Mutational analysis of a minibinder against a GNAT family acetyltransferase

The target was a GNAT family acetyltransferase from Roseobacteraceae.

Target sequence: MQITLKHARPEDIPALAVLWNNGWQEAHAAIVPEALTRLRTLESFQTRLTKHLPATRVAWAEGQLMGFSMILGNELYQLYVAPAARGTGTAQILIQDAEDLIRAAGHERAILACSIGNERAAQFYRNCGWICTGETDEALEVPNGRFTLTVWRFERELTGQPA

Starting binder sequence: GKKKLIKYVARYEIRGVIAINFLEAENKEDARKRLVEAFKENAAKYFPDEFKGKSEKEAEKTAKELLRELKNAEGKIFIEKYLLKKSY

In silico complex, binder last:
């Protein structure tokens, strides 16, 4: 099997928005305040994809959308994989790609925010060598403002060379 | 006898596309050979945008060009054992 990584294109936005929305609702809707869930609509994901399109990397297999990541500065901002991509190594490829891009941009440390209660994602990050450094308040992007949520902070040291 | 097949990952770049192939092989050199054979058989599946709108003759030429590009990138193909460990 082959997976390819490409920068997101404008024509990818509709499919990526559906992927992001479905993944977000599955992972977060039951463990975050309902007020945040009401703000996370399909349209909101389309808007955020448009805004962050240059920061978006997409994984493909044989023309099928497998997943995506968004990288902002030293942060792995978003990482989602399609249900069909589970167990294929796609998530591992995307997080390794994110680490490589963050390192190439000159950062010695990568960070990410994980919703408190999302144990499956937290275990995945640990398996990839990320370390939970505690809880922190994040000002999450929402329409016309910010939504503060306490999250688990994960960190990855990049100076140890990946190979 | 039974051959030991080891999971390998091959990472390379062609025409601005980063590609990752998962291979089962006896060793690193065998993994490289299997990558080349898989590419020969699957170029259109691997790089579908490069074949869009092409006739059969044009597609054959494209496949040969892509294979040549893979072989020219041989020193930049990173092949490593792929071990997925689950930590608890």
């Amino acid at each position: 099997m082959q997976i390819t990584l490409k920068h997101a294109r404008p024509e990818d936005i509709p499919a990526l928005a559906v992927l992001w929305n479905n993944g977000w609702q599955e992972a977060h809707a039951a463990i975050v305040p309902e007020a945040l869930t009401r703000l996370r609509t399909l349209e909101s994901f389309q808007t955020r994809l448009t805004k962050h399109l240059p920061a978006t990397r997409v994984a493909w297999a044989e023309g099928q959308l497998m997943g995506f990541s968004m990288i902002l500065g030293n942060e792995l901002y978003q990482l989602y994989v399609a249900p069909a991509a589970r167990g294929t190594g796609t998530a591992q490829i995307l997080i390794q790609d994110a680490e490589d891009l963050i390192r190439a941009a000159g950062h010695e440390r990568a960070i990410l925010a994980c919703s408190i209660g999302n144990e499956r994602a937290a275990q995945f990050y640990r398996n990839c060598g990320w370390i939970c450094t505690g809880e922190t308040d994040e000002a999450l992007e929402v329409p016309n403002g910010r939504f503060t949520l306490t999250v688990w902070r994960f960190e990855r040291e990049l100076t140890g060379q990946p190979a | 006898g039974k051959k030991k097949l080891i999971k390998y990952v091959a990472r390379y770049e062609i025409r601005g596309v980063i590609a990752i192939n998962f291979l089962e092989a006896e060793n690193k050199e065998d993994a490289r050979k299997r990558l080349v054979e898989a590419f020969k058989e699957n170029a259109a599946k691997y790089f579908p945008d490069e074949f869009k709108g092409k006739s059969e003759k044009e597609a054959e030429k494209t496949a040969k060009e892509l294979l040549r590009e893979l072989k020219n990138a041989e020193g930049k193909i990173f092949i490593e054992k792929y071990l997925l460990k689950k930590s608890y």

All structures and binding outcomes described here were predicted by computation, and none was measured.

The first candidate, V17Q/I20T, was predicted to bind worse than the starting design, which remained the reference. Both mutations lay in the binder's second strand, where Val17 had rested against target Thr4 and Lys6, and Ile20 had paired its backbone with target Ile3 while packing against Leu5 and Ile93. The candidate could not be placed reliably on the target. Either polar replacement may have cost nonpolar contact.

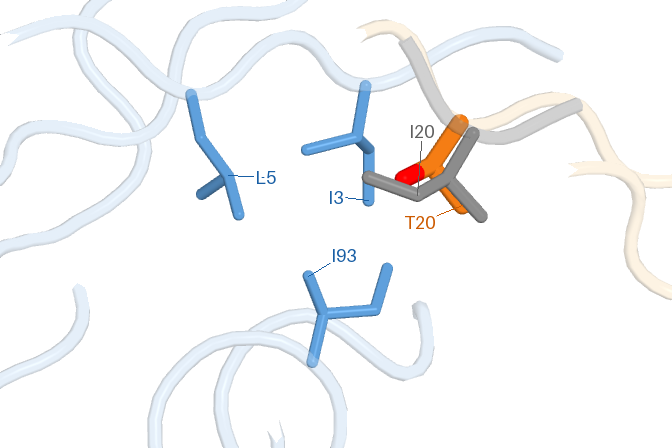
I20T overlaid on the reference pose near target Ile3, Leu5 and Ile93, with the old side chain gray, the new one orange and target residues blue. Each close-up shows one of several predicted models, with close polar atoms joined by dashes; the description keeps to bonds found in a majority of the models.

Predicted binding was also weaker for I20Y/N21V. Tyrosine put a larger ring at the Leu5 and Ile93 site, while valine removed the amide of binder Asn21, which had hydrogen-bonded to target Gln2. No dependable pose emerged, and the two effects could not be separated.

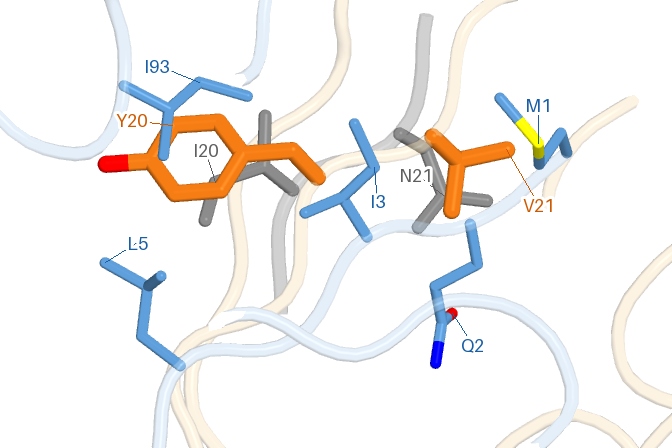
I20Y/N21V beside target Gln2, Ile3, Leu5 and Ile93.

I20Q/L84F was predicted to be deleterious, again leaving the binding mode uncertain. Binder Leu84, in a loop, had made no consistent contact with the target. The likelier cause was therefore Gln20, which brought a polar amide to the hydrophobic patch that isoleucine had covered.

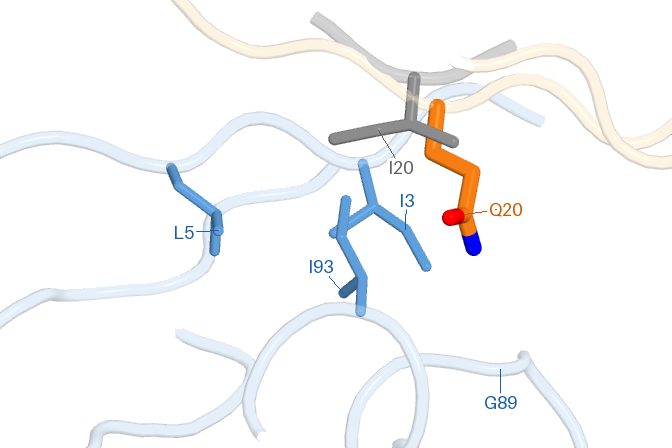
I20Q near target Ile3, Leu5, Gly89 and Ile93.

For V17Q/F47Y the predicted effect was negative, and the pose was unresolved. Binder loop residue Phe47 had only grazed target Gln2, whereas Val17 had packed against Thr4 and Lys6. Glutamine at position 17 had now appeared in two weaker candidates, which cast suspicion on it without isolating it.

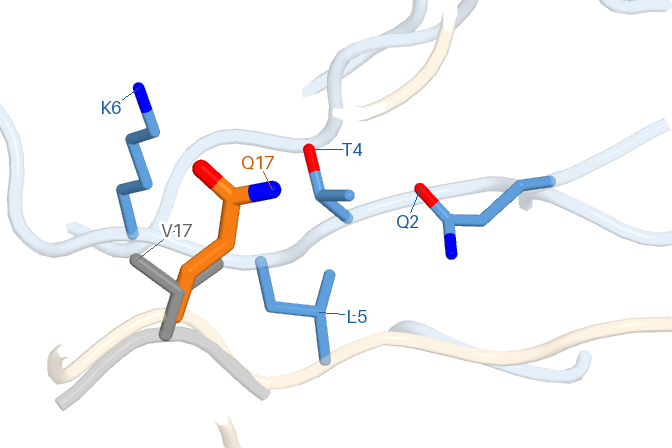
V17Q beside target Thr4, Leu5 and Lys6.

V17D/S87G was predicted to bind far better and became the reference. Asp17 kept valine's packing against target Thr4 and Lys6 and added a salt bridge to Lys6. In the binder's C-terminal loop, Ser87 had made a backbone hydrogen bond to target Asn127, whereas Gly87 only brushed Arg120 and Phe124. Binder Tyr82 and Leu83 now engaged target Gln92, and Leu84 reached target Gly87, although several contacts with Gln2 were lost. Both the charge pairing and a more flexible loop may have contributed.

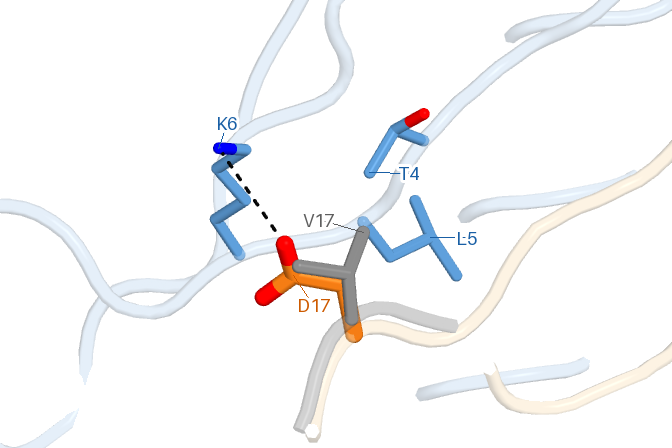
V17D beside target Thr4, Leu5 and Lys6.

A19S/K45R was predicted to stabilize the complex further, and both mutations were carried forward. Binder Ala19 had scarcely touched the target strand, but Ser19 hydrogen-bonded to Gln2 and Thr4, its small hydroxyl apparently suiting these polar neighbours. In the binder's first helix, Arg45 lay against target Glu62 as lysine had. The new bonds pointed to serine, though it was not tested alone.

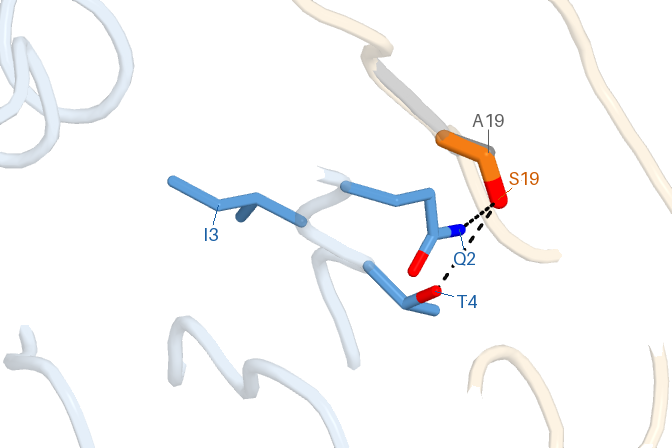
A19S beside target Gln2, Ile3 and Thr4.

Predicted binding was much weaker with D17E/K76F. Glu17 still packed against target Thr4 and Lys6 and formed a salt bridge with Lys6, while binder loop position 76 stayed clear of the target with either residue. The contacts did not explain the loss. The longer acid may have fitted less well, or phenylalanine may have disturbed the binder itself.

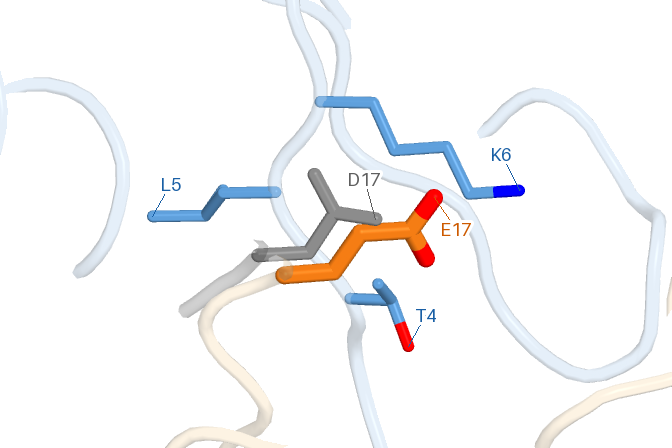
D17E beside target Thr4, Leu5 and Lys6.

Y82L/Y88V was predicted to destabilize the complex severely. Binder Tyr82 had packed against and hydrogen-bonded to target Gln92, and Tyr88 had lain against target Val81, Ala91, Ala121 and Phe124, with a backbone bond to Gly87. Neither smaller replacement held on to the target, and binder Leu83 and Leu84 lost contacts too. One or both aromatic rings probably anchored this loop.

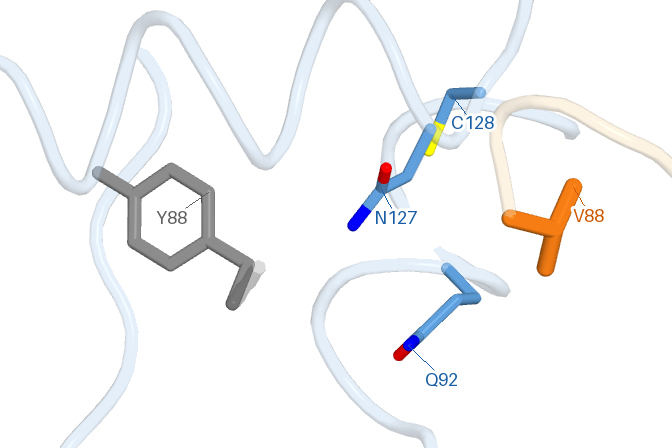
Y88V, with the earlier binder overlaid on the new pose, near target Gln92, Asn127 and Cys128.

I20Y/L84K was predicted to bind better and was adopted as the reference. Tyr20 preserved isoleucine's backbone pairing with target Ile3 and its packing against Leu5 and Ile93, and Lys84 touched target Gly87 as leucine had. Some packing by binder Ile18, Phe22 and Lys85 disappeared, so the contacts gave no clear reason for the gain. Tyrosine was evidently acceptable at position 20, which suggested that N21V had been the liability in their earlier pairing.

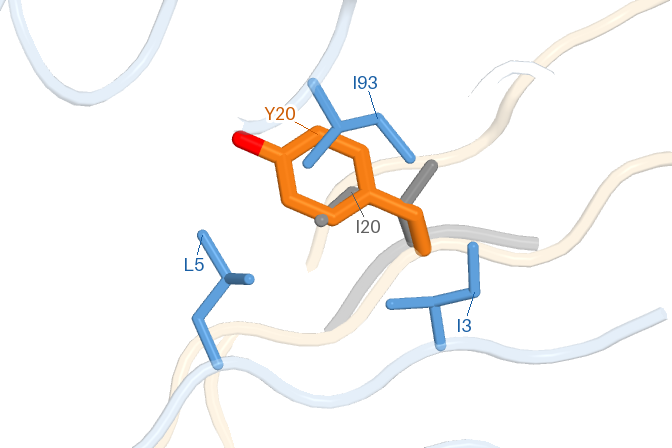
I20Y beside target Ile3, Leu5 and Ile93.

The predicted effect of N21V/A38H was strongly negative, and no trustworthy pose was obtained. Binder Asn21 had packed against target Gln2, while Ala38, in the first helix, had no regular target contact. This second decline with Val21 suggested that a branched, nonpolar side chain suited the site poorly, although histidine might also have upset the binder's fold.

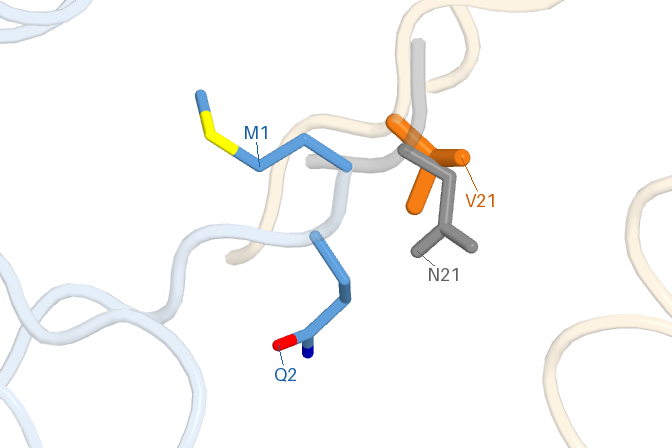
N21V overlaid on the reference pose near target Met1 and Gln2.

D17Q/R45K was predicted to bind far worse. The salt bridge from binder Asp17 to target Lys6 gave way to a hydrogen bond from neutral Gln17, and Lys45 only skimmed target Glu62, with which Arg45 had formed a salt bridge in the reference. Binder Ser19 also lost its bond to Thr4. New contacts with target Gln2 apparently did not make up for these losses.

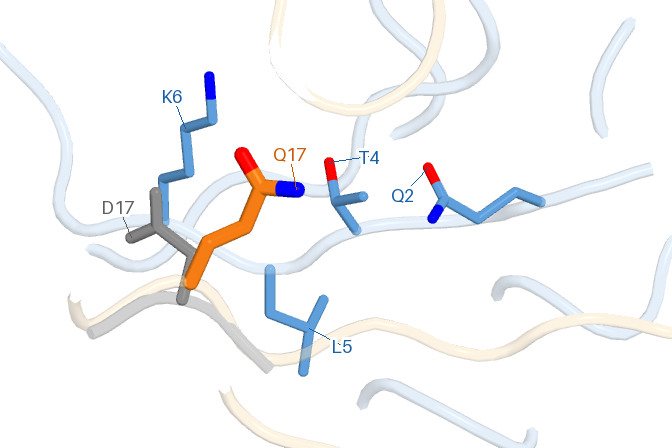
D17Q beside target Gln2, Thr4, Leu5 and Lys6.

With I14L/A44V, predicted binding was weaker. Neither position, in the binder's first strand and first helix respectively, contacted the target consistently before or after mutation, and binder Phe22 actually regained packing against target Ile3. The contacts left the decline unexplained, though altered packing within the binder was a possibility.

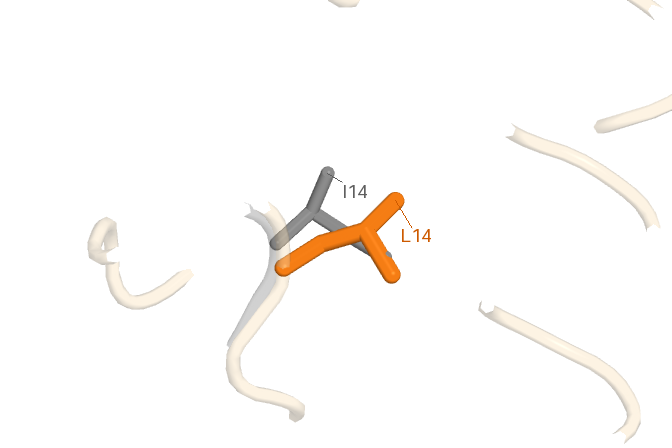
I14L, with no target residue close enough to be drawn.

R45K/L70F was predicted to be roughly neutral, and the reference was retained. Lys45 still lay against target Glu62 but lacked arginine's salt bridge, while position 70, in the binder's second helix, remained away from the interface. Unless Phe70 had compensated, that bridge mattered little, making D17Q the more probable cause of the loss seen with D17Q/R45K.

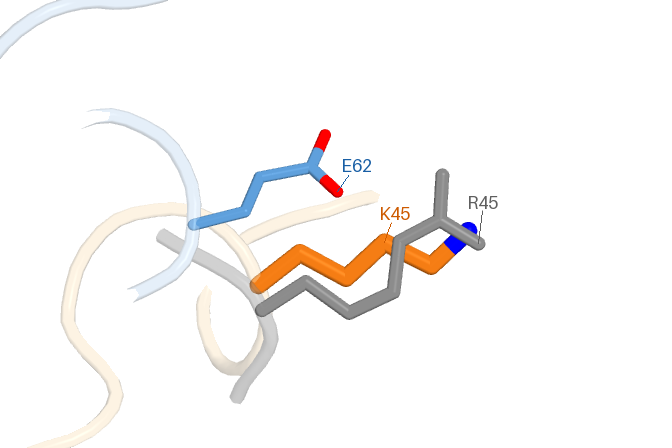
R45K beside target Glu62.

Y20R/K86E was predicted to be highly deleterious and yielded no credible pose. Arginine placed a charge where binder Tyr20 had covered target Leu5 and Ile93, and its poor showing was consistent with those of threonine and glutamine there. Binder Lys86 had bonded to target Asn127 through its backbone, which glutamate could in principle also do, but the charge reversal may have contributed.

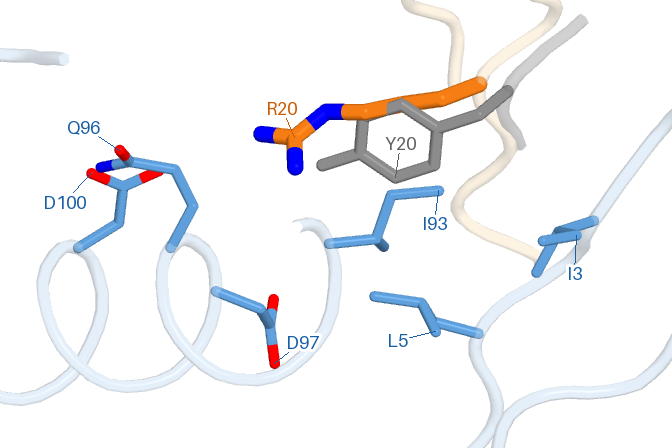
Y20R overlaid on the reference pose near target Leu5, Ile93, Asp97 and Asp100.

I18V/N21R was predicted to destabilize the complex markedly. Val18 kept the backbone pairing with target Leu5, and Arg21 packed against target Gln2 as asparagine had. Other binder residues gained contacts with Gln2, but Phe22 lost its packing on target Met1, and Tyr82 its packing on Gln92. The bulkier arginine or the smaller valine may have shifted the binder, though the contacts did not distinguish between them.

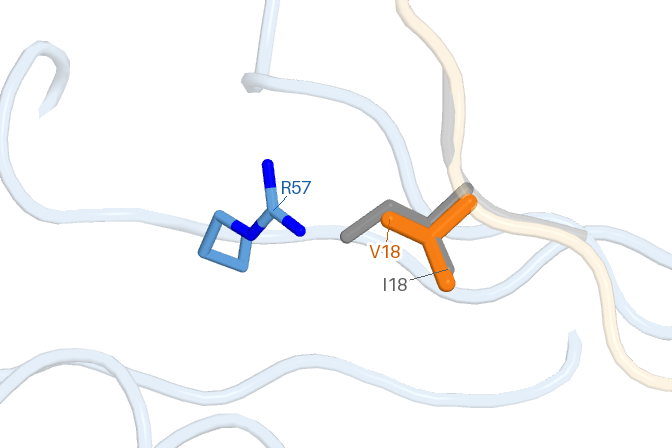
I18V near target Arg57.

F22Y/K85M was predicted to bind much worse. Tyr22 retained the backbone pairing with target Met1 and the packing against Met1 and Ile93, but lost phenylalanine's contact with Gly89, perhaps because the hydroxyl was hard to accommodate. Met85 still touched target Gln92 but lacked the backbone bond to it and the packing against Asn127 that Lys85 had provided. Binder Tyr82 also detached from Gln92, so either the strand or the loop could have been responsible.

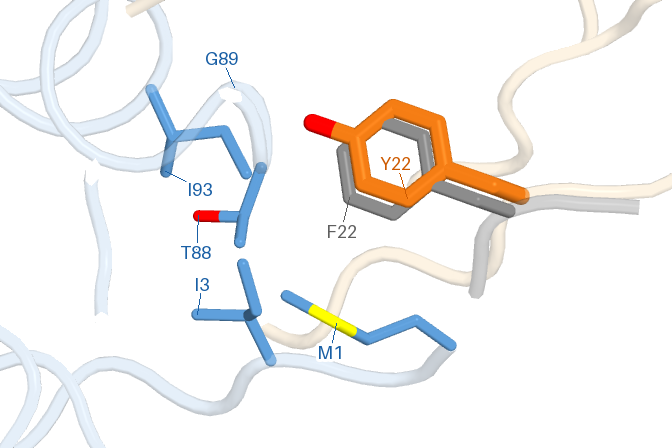
F22Y beside target Met1, Ile3, Gly89 and Ile93.

The best design overall was thus the reference established by I20Y/L84K. It carried V17D/A19S/I20Y/K45R/L84K/S87G, had a confidently modelled interface, and was predicted to bind far better than the starting design.

Final binder sequence: GKKKLIKYVARYEIRGDISYNFLEAENKEDARKRLVEAFKENAARYFPDEFKGKSEKEAEKTAKELLRELKNAEGKIFIEKYLKKKGY

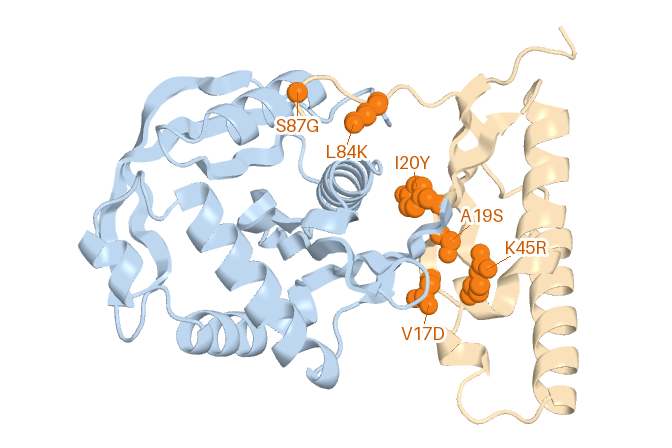
The final complex, with the target pale blue, the binder pale orange and side chains differing from the start as orange spheres.

Taken together, the predictions favored a binder strand paired with the target's N-terminal strand, through backbone bonds from positions 18, 20 and 22 to target Leu5, Ile3 and Met1. On the hydrophobic side, around target Ile93, they favored a large, mostly nonpolar residue at position 20, either tyrosine or isoleucine, and phenylalanine at 22. On the polar side they favored short polar residues: Asp17 against target Lys6, Ser19 against Thr4 and Gln2, and Asn21 beside Gln2. The C-terminal loop supplied a second anchor, with Tyr82 and Lys85 at target Gln92, Tyr88 at Phe124, and glycine at binder position 87. Either arginine or lysine appeared acceptable at position 45, opposite target Glu62.

The predictions disfavored threonine, glutamine or arginine at binder position 20, glutamine or glutamate at 17, valine or arginine at 21, and the loss of both loop tyrosines. Because every mutation was tested in a pair, these preferences remained inferences.